# Designing a minibinder for a bacterial NUDIX hydrolase

Target: MTRDYPERPIVGVAAVVIEDDRVVLVRRGRPPAYGEWSLPGGAVEPGESLEEAVVREVAEEIGLTVEVVEVVAVLDRIFWDQEGEVHYHYVLIDFLCRKTGGNLQASSDAISCSQVPFSALAQYNLTKETREVIGKAYQRVSGGSPPIYTVKTATSIPS

Starting binder: MSEKERLLEQVKQLKKHAPKVAEKLLEQMEKRANTDNIEEVMKSVFVDKKDGNAYMSISIDAPAVRGYAVLDPNGEIVEMIQEKQRDSQ

Predicted structure:
Amino acid sequence: MTRDYPERPIVGVAAVVIEDDRVVLVRRGRPPAYGEWSLPGGAVEPGESLEEAVVREVAEEIGLTVEVVEVVAVLDRIFWDQEGEVHYHYVLIDFLCRKTGGNLQASSDAISCSQVPFSALAQYNLTKETREVIGKAYQRVSGGSPPIYTVKTATSIPS
Amino acid sequence: MSEKERLLEQVKQLKKHAPKVAEKLLEQMEKRANTDNIEEVMKSVFVDKKDGNAYMSISIDAPAVRGYAVLDPNGEIVEMIQEKQRDSQ
């Protein structure tokens, strides 16, 4: 599924699953970013829609059944090795998802998972972009304006 | 198990399997003035018991990058990659 040194960017999906002012986080159990806390997700497989992929990944990684609500963000995740070559490259689509069933259980590529209160997010090793995506999703769940699709361009010209 | 007890076990595993990694990581955290607190350091490190390697991450603000390193049990860096971080300006 995941490929190092890809010829093309890989499309990935992730889910913001919010319940009772808590968000589900997973701790990655494989490269890139082994041991980093993030949103459940993974690569889109050929023949899948984005929504099918995110529902499948949530079930595989954390044992939950979800329905997709909306896109929260689109962003890049690009990793360079010490030689300056692109080691990993993902285009990631983040969805707000609603839990409809299942029991939270880390499996597959996740080494652990947790329902984390928003007040405790600072205690977790998260990227700034992941924190921002969670914040946007929380605003929408707590009665904000209708969703606005945002295309984030996080990539700058490599120096 | 309490968070303190879990962190102490992680430090024990790090020192047991990768003592040079533990020393270098703690030294680096003190040098950056992030924290000299073991608890804060252990948030950025994961030691895989199967291979004995330490997997660490560190964010830098100038340039805005997040680094990921794999250190073997002897404390040698065997892999390093980086990701540009978005400026928060």
């Amino acid at each position: 599924m995941t490929r190092d040194y890809p010829e093309r960017p890989i499309v990935g999906v992730a889910a913001v699953v919010i319940e009772d002012d808590r968000v589900v986080l997973v701790r990655r159990g494989r490269p890139p970013a082994y041991g980093e806390w993030s949103l459940p997700g993974g690569a889109v497989e050929p023949g899948e829609s984005l929504e099918e992929a995110v529902v499948r990944e949530v079930a595989e990684e954390i044992g939950l059944t979800v329905e997709v609500v909306e896109v929260v963000a689109v962003l890049d995740r690009i990793f360079w090795d010490q030689e300056g070559e692109v080691h990993y490259h993902y285009v990631l689509i983040d969805f707000l998802c609603r839990k409809t069933g299942g029991n939270l259980q880390a499996s597959s590529d996740a080494i652990s998972c947790s329902q984390v209160p928003f007040s405790a997010l600072a205690q977790y090793n998260l990227t700034k972009e992941t924190r921002e995506v969670i914040g946007k999703a929380y605003q929408r769940v707590s009665g904000g304006s209708p969703p606005i699709y945002t295309v984030k361009t996080a990539t700058s010209i490599p120096s | 198990m309490s968070e303190k007890e879990r962190l102490l076990e992680q430090v024990k595993q790090l020192k047991k399997h990768a003592p040079k990694v533990a020393e270098k990581l703690l030294e680096q955290m003190e040098k950056r003035a992030n924290t000299d607190n073991i608890e804060e350091v252990m948030k950025s490190v994961f030691v895989d018991k199967k291979d004995g390697n330490a997997y660490m991450s560190i964010s830098i603000d100038a340039p805005a990058v997040r680094g990921y390193a794999v250190l073997d049990p002897n404390g040698e860096i065997v892999e390093m990659i980086q990701e540009k971080q978005r400026d928060s300006q």

Every structure and outcome described here is computed by a prediction model, not measured.

## Design 1

Q: The binder's F46 lies in strand 1, and M80 and I81 in strand 4. The starting binder cannot be placed reliably on the target, so their partners are unknown. Would F46I + M80K + I81F be preferred for engaging the target?

A: No, the starting binder is predicted to bind better and is the current lead. The replacements move an aromatic ring between strands and add a positive charge, but the variant's placement is also too uncertain to explain the loss.

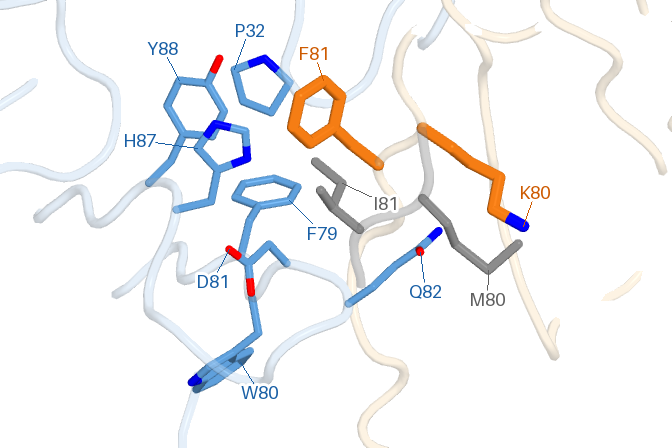
I81F and M80K near target P32, F79, W80 and Q82, with old side chains gray, new ones orange and target residues blue. These views use one predicted model apiece and draw its polar contacts as dashes; the discussion ignores those that don't recur across predictions.

## Design 2

Q: Binder D48, S57 and R66, in strands 1, 2 and 3, have no established contacts. In what direction, if any, would D48N + S57T + R66A move predicted binding?

A: Downward, so the lead is unchanged. Two charges disappear and position 57 gains a methyl group. With no dependable model of the complex, the cause remains open.

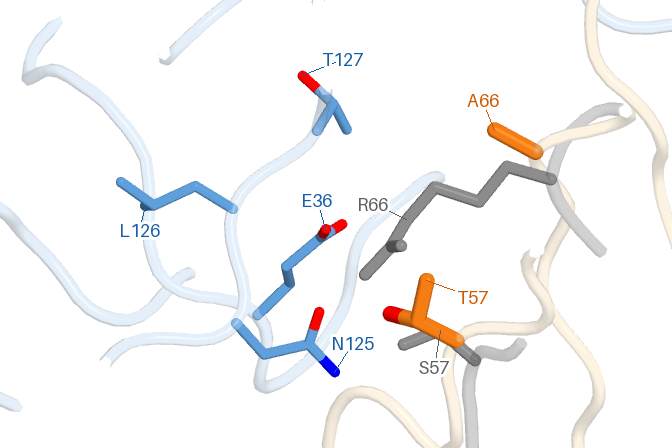
R66A and S57T with target E36, N125, L126 and T127.

## Design 3

Q: Binder Q82 and K84 sit in strand 4, with no known partners. In which direction does Q82K + K84P push predicted binding?

A: Downward, and both are discarded. Proline lacks the backbone NH that strands use to pair, so it may disturb strand 4. That is an inference from general chemistry, since the docking stays unresolved.

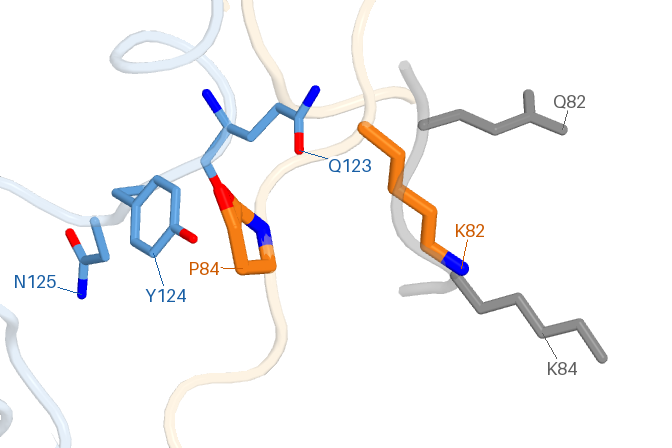
K84P and Q82K near target Q123, Y124 and N125, with the old binder laid onto the new pose.

## Design 4

Q: Neither binder Y68 in strand 3 nor E83 in strand 4 has contacts that can be trusted. Is the Y68W + E83Y variant expected to be a stronger binder?

A: No, it is predicted to be weaker, and the lead stands. A larger ring at 68 and a ring in place of an acid at 83 add aromatic surface, but no clear binding arrangement emerges to explain the result.

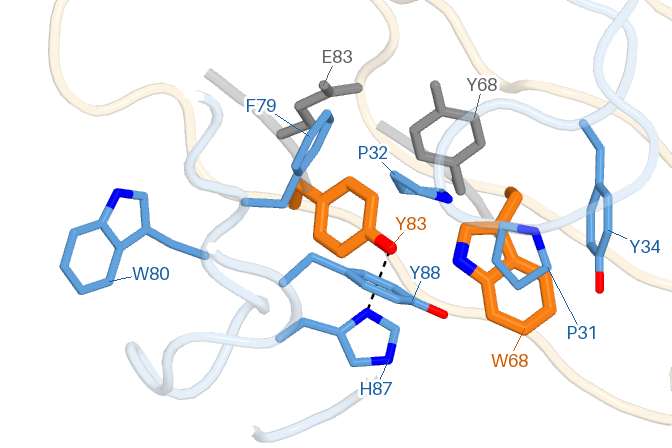
Y68W and E83Y near target P32, Y34, F79 and W80, with the old binder overlaid.

## Design 5

Q: What binder F46 in strand 1 and E83 in strand 4 touch is undetermined. Rank F46I + E83A against the current lead: which is predicted to bind more strongly?

A: The lead, which is kept. The variant gives up a flat ring and a carboxylate for smaller aliphatic groups. It has no settled position on the target, so neither loss can be tied to a contact.

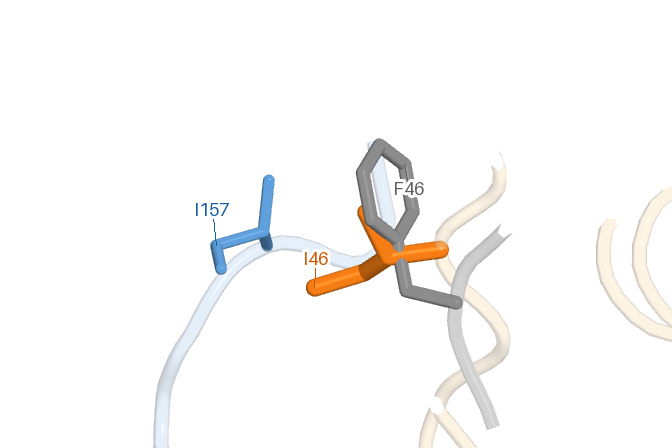
F46I beside target I157, with the old binder overlaid.

## Design 6

Q: Binder E79 and K84, both in strand 4, lack identifiable partners. Would E79F + K84R be preferred over the current lead?

A: No, the lead is expected to bind better and stays. Position 84 remains positive, while 79 turns from acidic to hydrophobic. The modelled complex is too doubtful to show which matters.

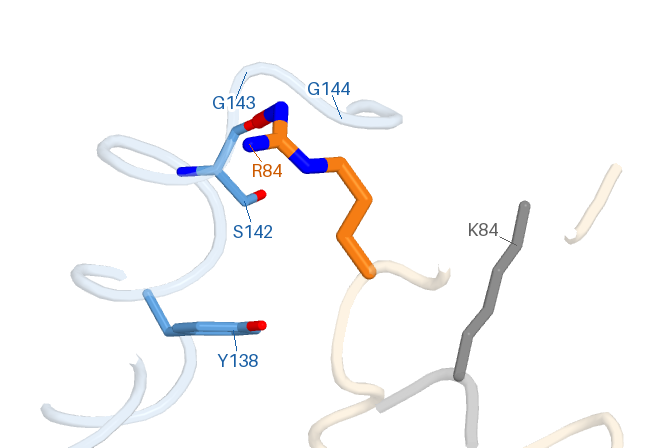
K84R near target Y138, S142, G143 and G144, with the old binder overlaid.

## Design 7

Q: No contacts can be assigned to binder S57 in strand 2, or to E79 and E83 in strand 4. Which way, if at all, would S57M + E79Q + E83Q move predicted binding?

A: Downward, so none is retained. The glutamines keep roughly the shape of the acids without their charge, and methionine adds nonpolar bulk. No trustworthy interface forms to account for the drop.

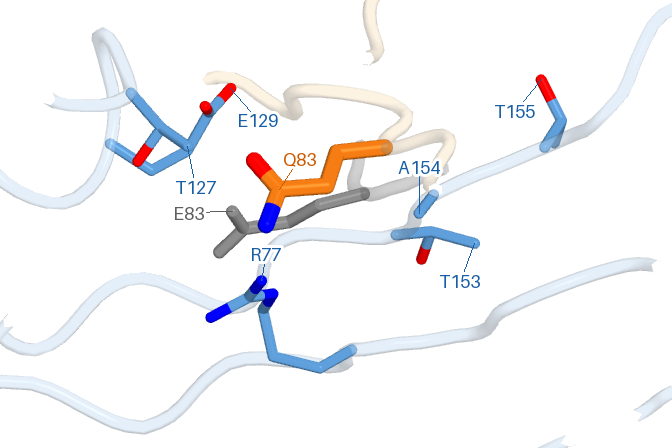
E83Q near target R77, T127 and E129, with the old binder overlaid.

## Design 8

Q: Binder S44 is in strand 1 and R86 in the loop after strand 4, both without known contacts. In which direction does S44A + R86Q push predicted binding?

A: Downward, leaving the lead in place. A hydroxyl and a positive charge are removed, but the binder's location is still too uncertain to say what either was doing.

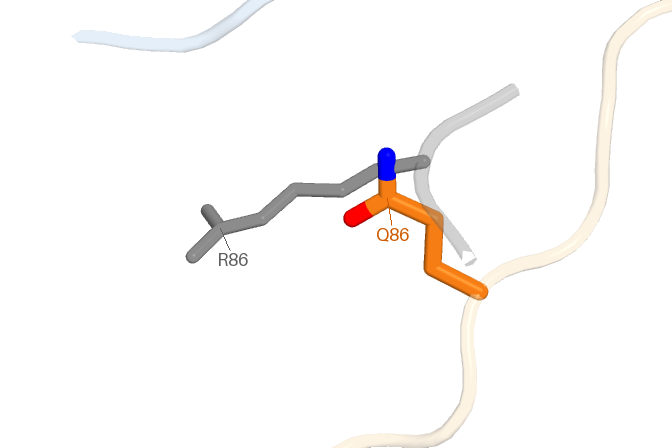
R86Q with the old binder overlaid and no target residue close enough to draw.

## Design 9

Q: Binder R66 in strand 3 and E83 in strand 4 have no defined partners. Is R66H + E83I predicted to be a stronger binder?

A: No, weaker, and it is set aside. Histidine is shorter than arginine and mostly neutral, while isoleucine cannot form a salt bridge. No reliable contacts connect these differences to the outcome.

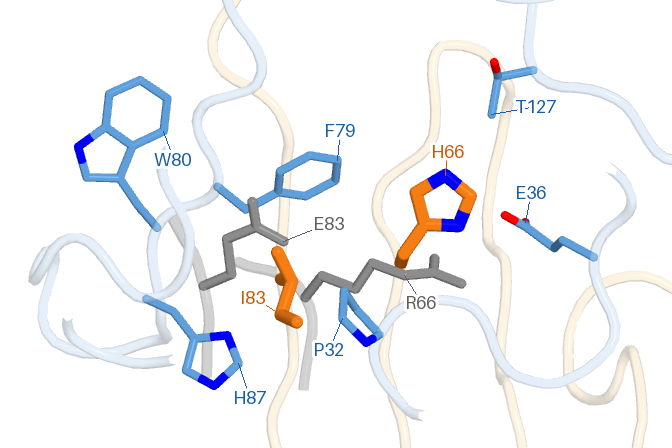
E83I and R66H near target P32, E36, F79 and T127, with the old binder overlaid.

## Design 10

Q: The strand 4 neighbors Q82 and E83 of the binder have no assignable contacts. Which is expected to bind more strongly, Q82N + E83D or the current lead?

A: The lead, which carries on. Each replacement keeps its functional group but shortens the side chain by one carbon. Reach may matter, though the unresolved docking cannot confirm it.

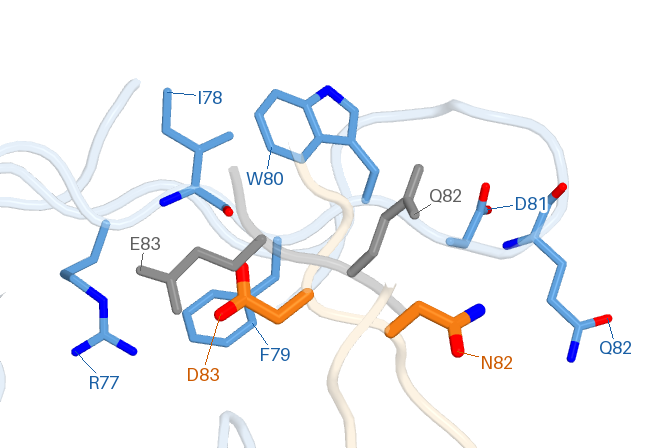
E83D and Q82N alongside target R77, I78, F79 and W80.

## Design 11

Q: The partners of binder S57 in strand 2 and E83 in strand 4 remain unknown. Would S57L + E83Q be preferred over the current lead?

A: No, the lead is predicted to bind better and is retained. As in design 7, a larger nonpolar residue at 57 accompanies a neutralized 83. Again there is no firm placement to explain the decline.

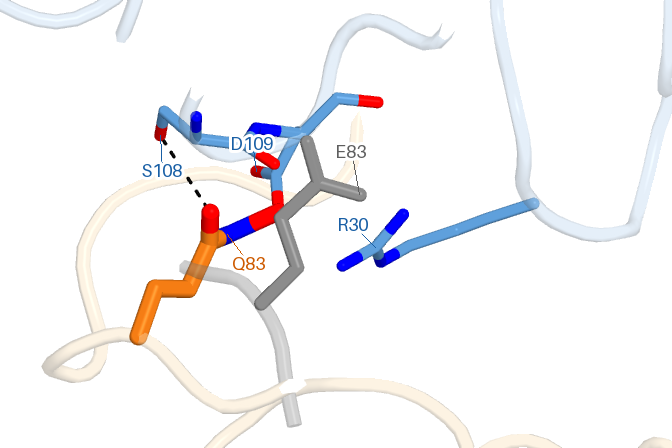
E83Q near target R30, S108 and D109, with the old binder overlaid.

## Design 12

Q: Binder V45 and F46 in strand 1 and Y55 in strand 2 touch nothing that can be named reliably. Where would V45I + F46Y + Y55F move predicted binding?

A: Downward, so the lead holds. The changes are conservative: one extra carbon, one hydroxyl added and another removed. The complex stays ill defined and offers no explanation.

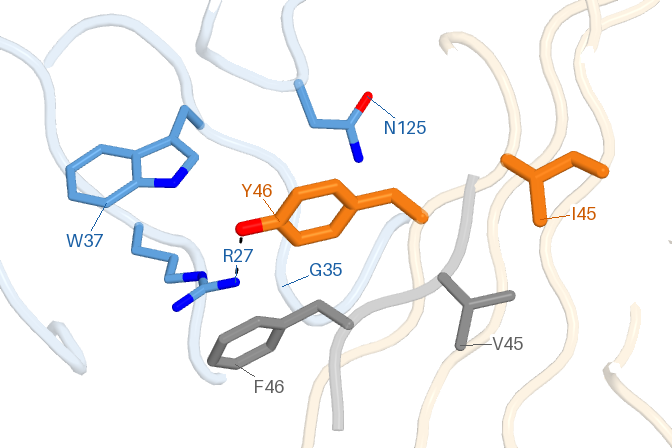
F46Y and V45I near target R27, G35, W37 and N125, with the old binder overlaid.

## Design 13

Q: Binder R66 in strand 3 and I81 in strand 4 have no dependable contacts. In which direction does R66M + I81E push predicted binding?

A: Downward, and the pair is dropped. Both make the binder more negative, and glutamate displaces a hydrophobic residue well suited to strands. Without a credible bound structure, the reason is unknown.

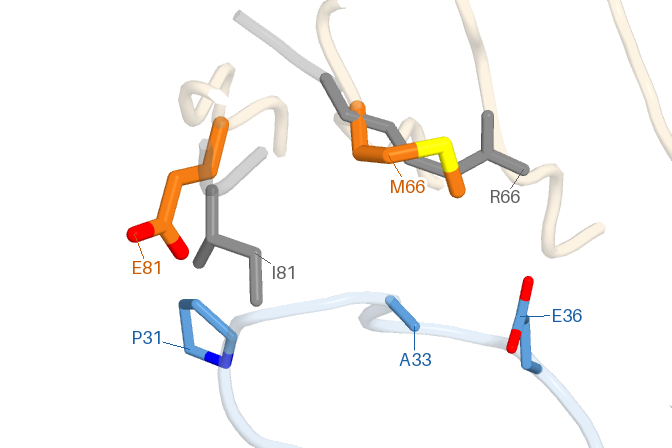
I81E and R66M near target P31, A33 and E36, with the old binder overlaid.

## Design 14

Q: Binder R6 is in helix 1, K43 in strand 1 and Q85 in the loop after strand 4, all without established partners. Is R6K + K43A + Q85R predicted to be a stronger binder?

A: Yes, far stronger, and it becomes the current lead. The binder now has a well-defined position on the target. Its R85 forms a salt bridge with target E129, although it also lies near the like-charged target K128. Binder K6 and A43 make no consistent contact with the target.

The new charge pair plausibly helps anchor the loop, since arginine supplies a positive charge that glutamine lacks. However, the other replacements could act indirectly through the binder's fold, and none was tested alone. All three go forward.

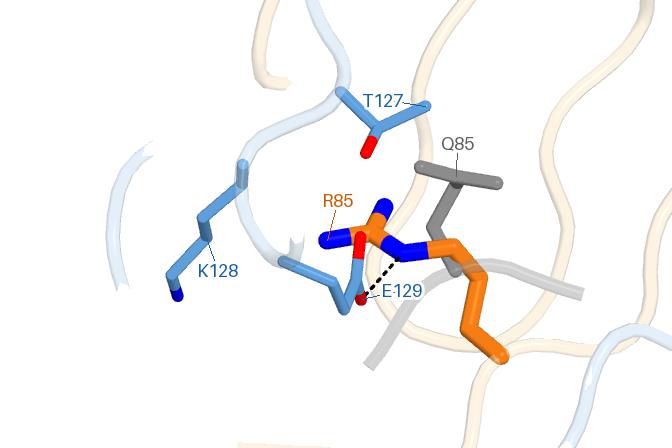
Q85R with target T127, K128 and E129.

## Design 15

Q: In the current lead, binder Y55 in strand 2 rests against target Y34, and V65 in strand 3 only grazes target W80. Rank Y55I + V65F against the lead: which is predicted to bind more strongly?

A: The lead, so both replacements are discarded. F65 does press against target W80, but I55 makes only a glancing contact with target Y34.

Elsewhere, binder R32 loses its hydrogen bonds to the backbone of target D81 and Q82, along with its contact with G84. Binder K24 gains a hydrogen bond to target Q82, and binder R86 a backbone hydrogen bond with target E129. Binder E83 comes close to the similarly negative target E36.

The lost aromatic packing, the displaced R32 and the possible repulsion may together outweigh the gains. Neither replacement can be blamed alone.

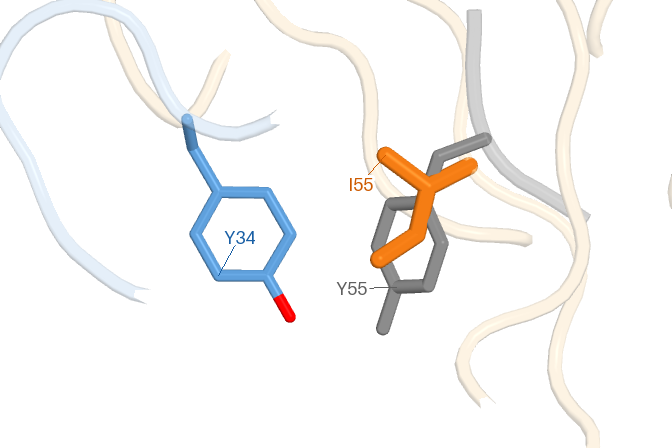
Y55I beside target Y34.

## Design 16

Q: Binder S44 in strand 1 hydrogen-bonds to target R27, while binder Q82 in strand 4 pairs backbone to backbone with target W80. Would S44E + Q82L be preferred over the current lead?

A: Yes, it is predicted to bind better and takes the lead. E44 turns the hydrogen bond with target R27 into a salt bridge. L82 keeps the backbone pairing and adds side-chain packing against target W80.

Binder D48 also settles against target I111, binder I81 meets target A33, and binder K50 hydrogen-bonds to the backbone of target S108. Binder R32 loses its bond to the backbone of target D81.

An acid facing arginine and a leucine against tryptophan are both good chemical matches, and either or both could explain the gain.

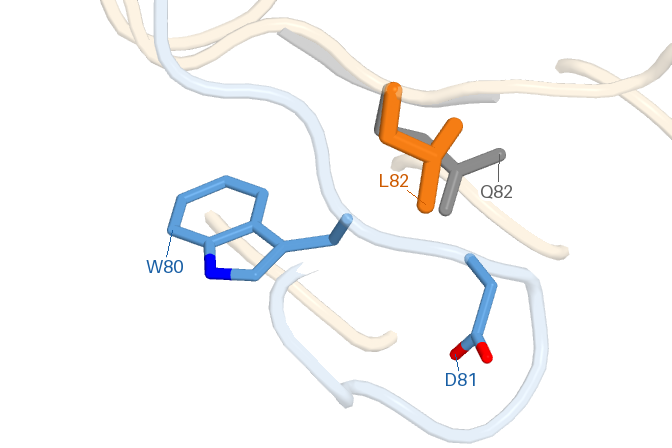
Q82L with target W80 and D81.

## The resulting binder

Design 16 is the best overall. It carries R6K + K43A + S44E + Q82L + Q85R and is predicted to bind far better than the start, with a confidently modelled interface.

Final binder: MSEKEKLLEQVKQLKKHAPKVAEKLLEQMEKRANTDNIEEVMAEVFVDKKDGNAYMSISIDAPAVRGYAVLDPNGEIVEMILEKRRDSQ

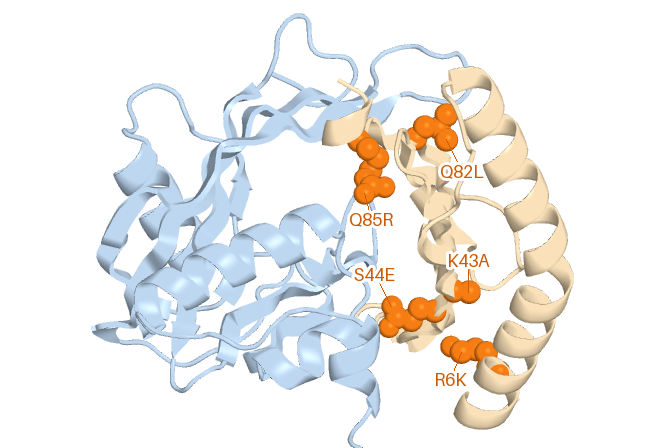
The final complex, with the target pale blue, the binder pale orange and side chains that differ from the start as orange spheres.

## What this target wants

The predictions favor a binder strand that pairs with the target's strand, as L82 and K84 do with the backbones of target W80 and I78. Nonpolar side chains suit this stretch: binder L82 lies against target W80, and binder I81 against target P32, A33 and F79.

They also favor aromatic rings around target Y34. Binder F46, Y55 and Y68 all pack there, helped by V70, while binder D48 hydrogen-bonds to it and binder Y68 and E79 bond to its backbone.

Complementary charges complete the modelled interface. Acids at binder 44 and 83 meet target R27 and R77, and arginines at binder 66, 85 and 86 meet target E36, E129 and E132.

The clearest thing to avoid is trading the ring at binder 55 for isoleucine while enlarging 65. Proline at 84 and loss of the paired charges also look unfavorable. Those last warnings rest mainly on the final model, because the replacements concerned were tried in combinations, before the binder had a reliable position.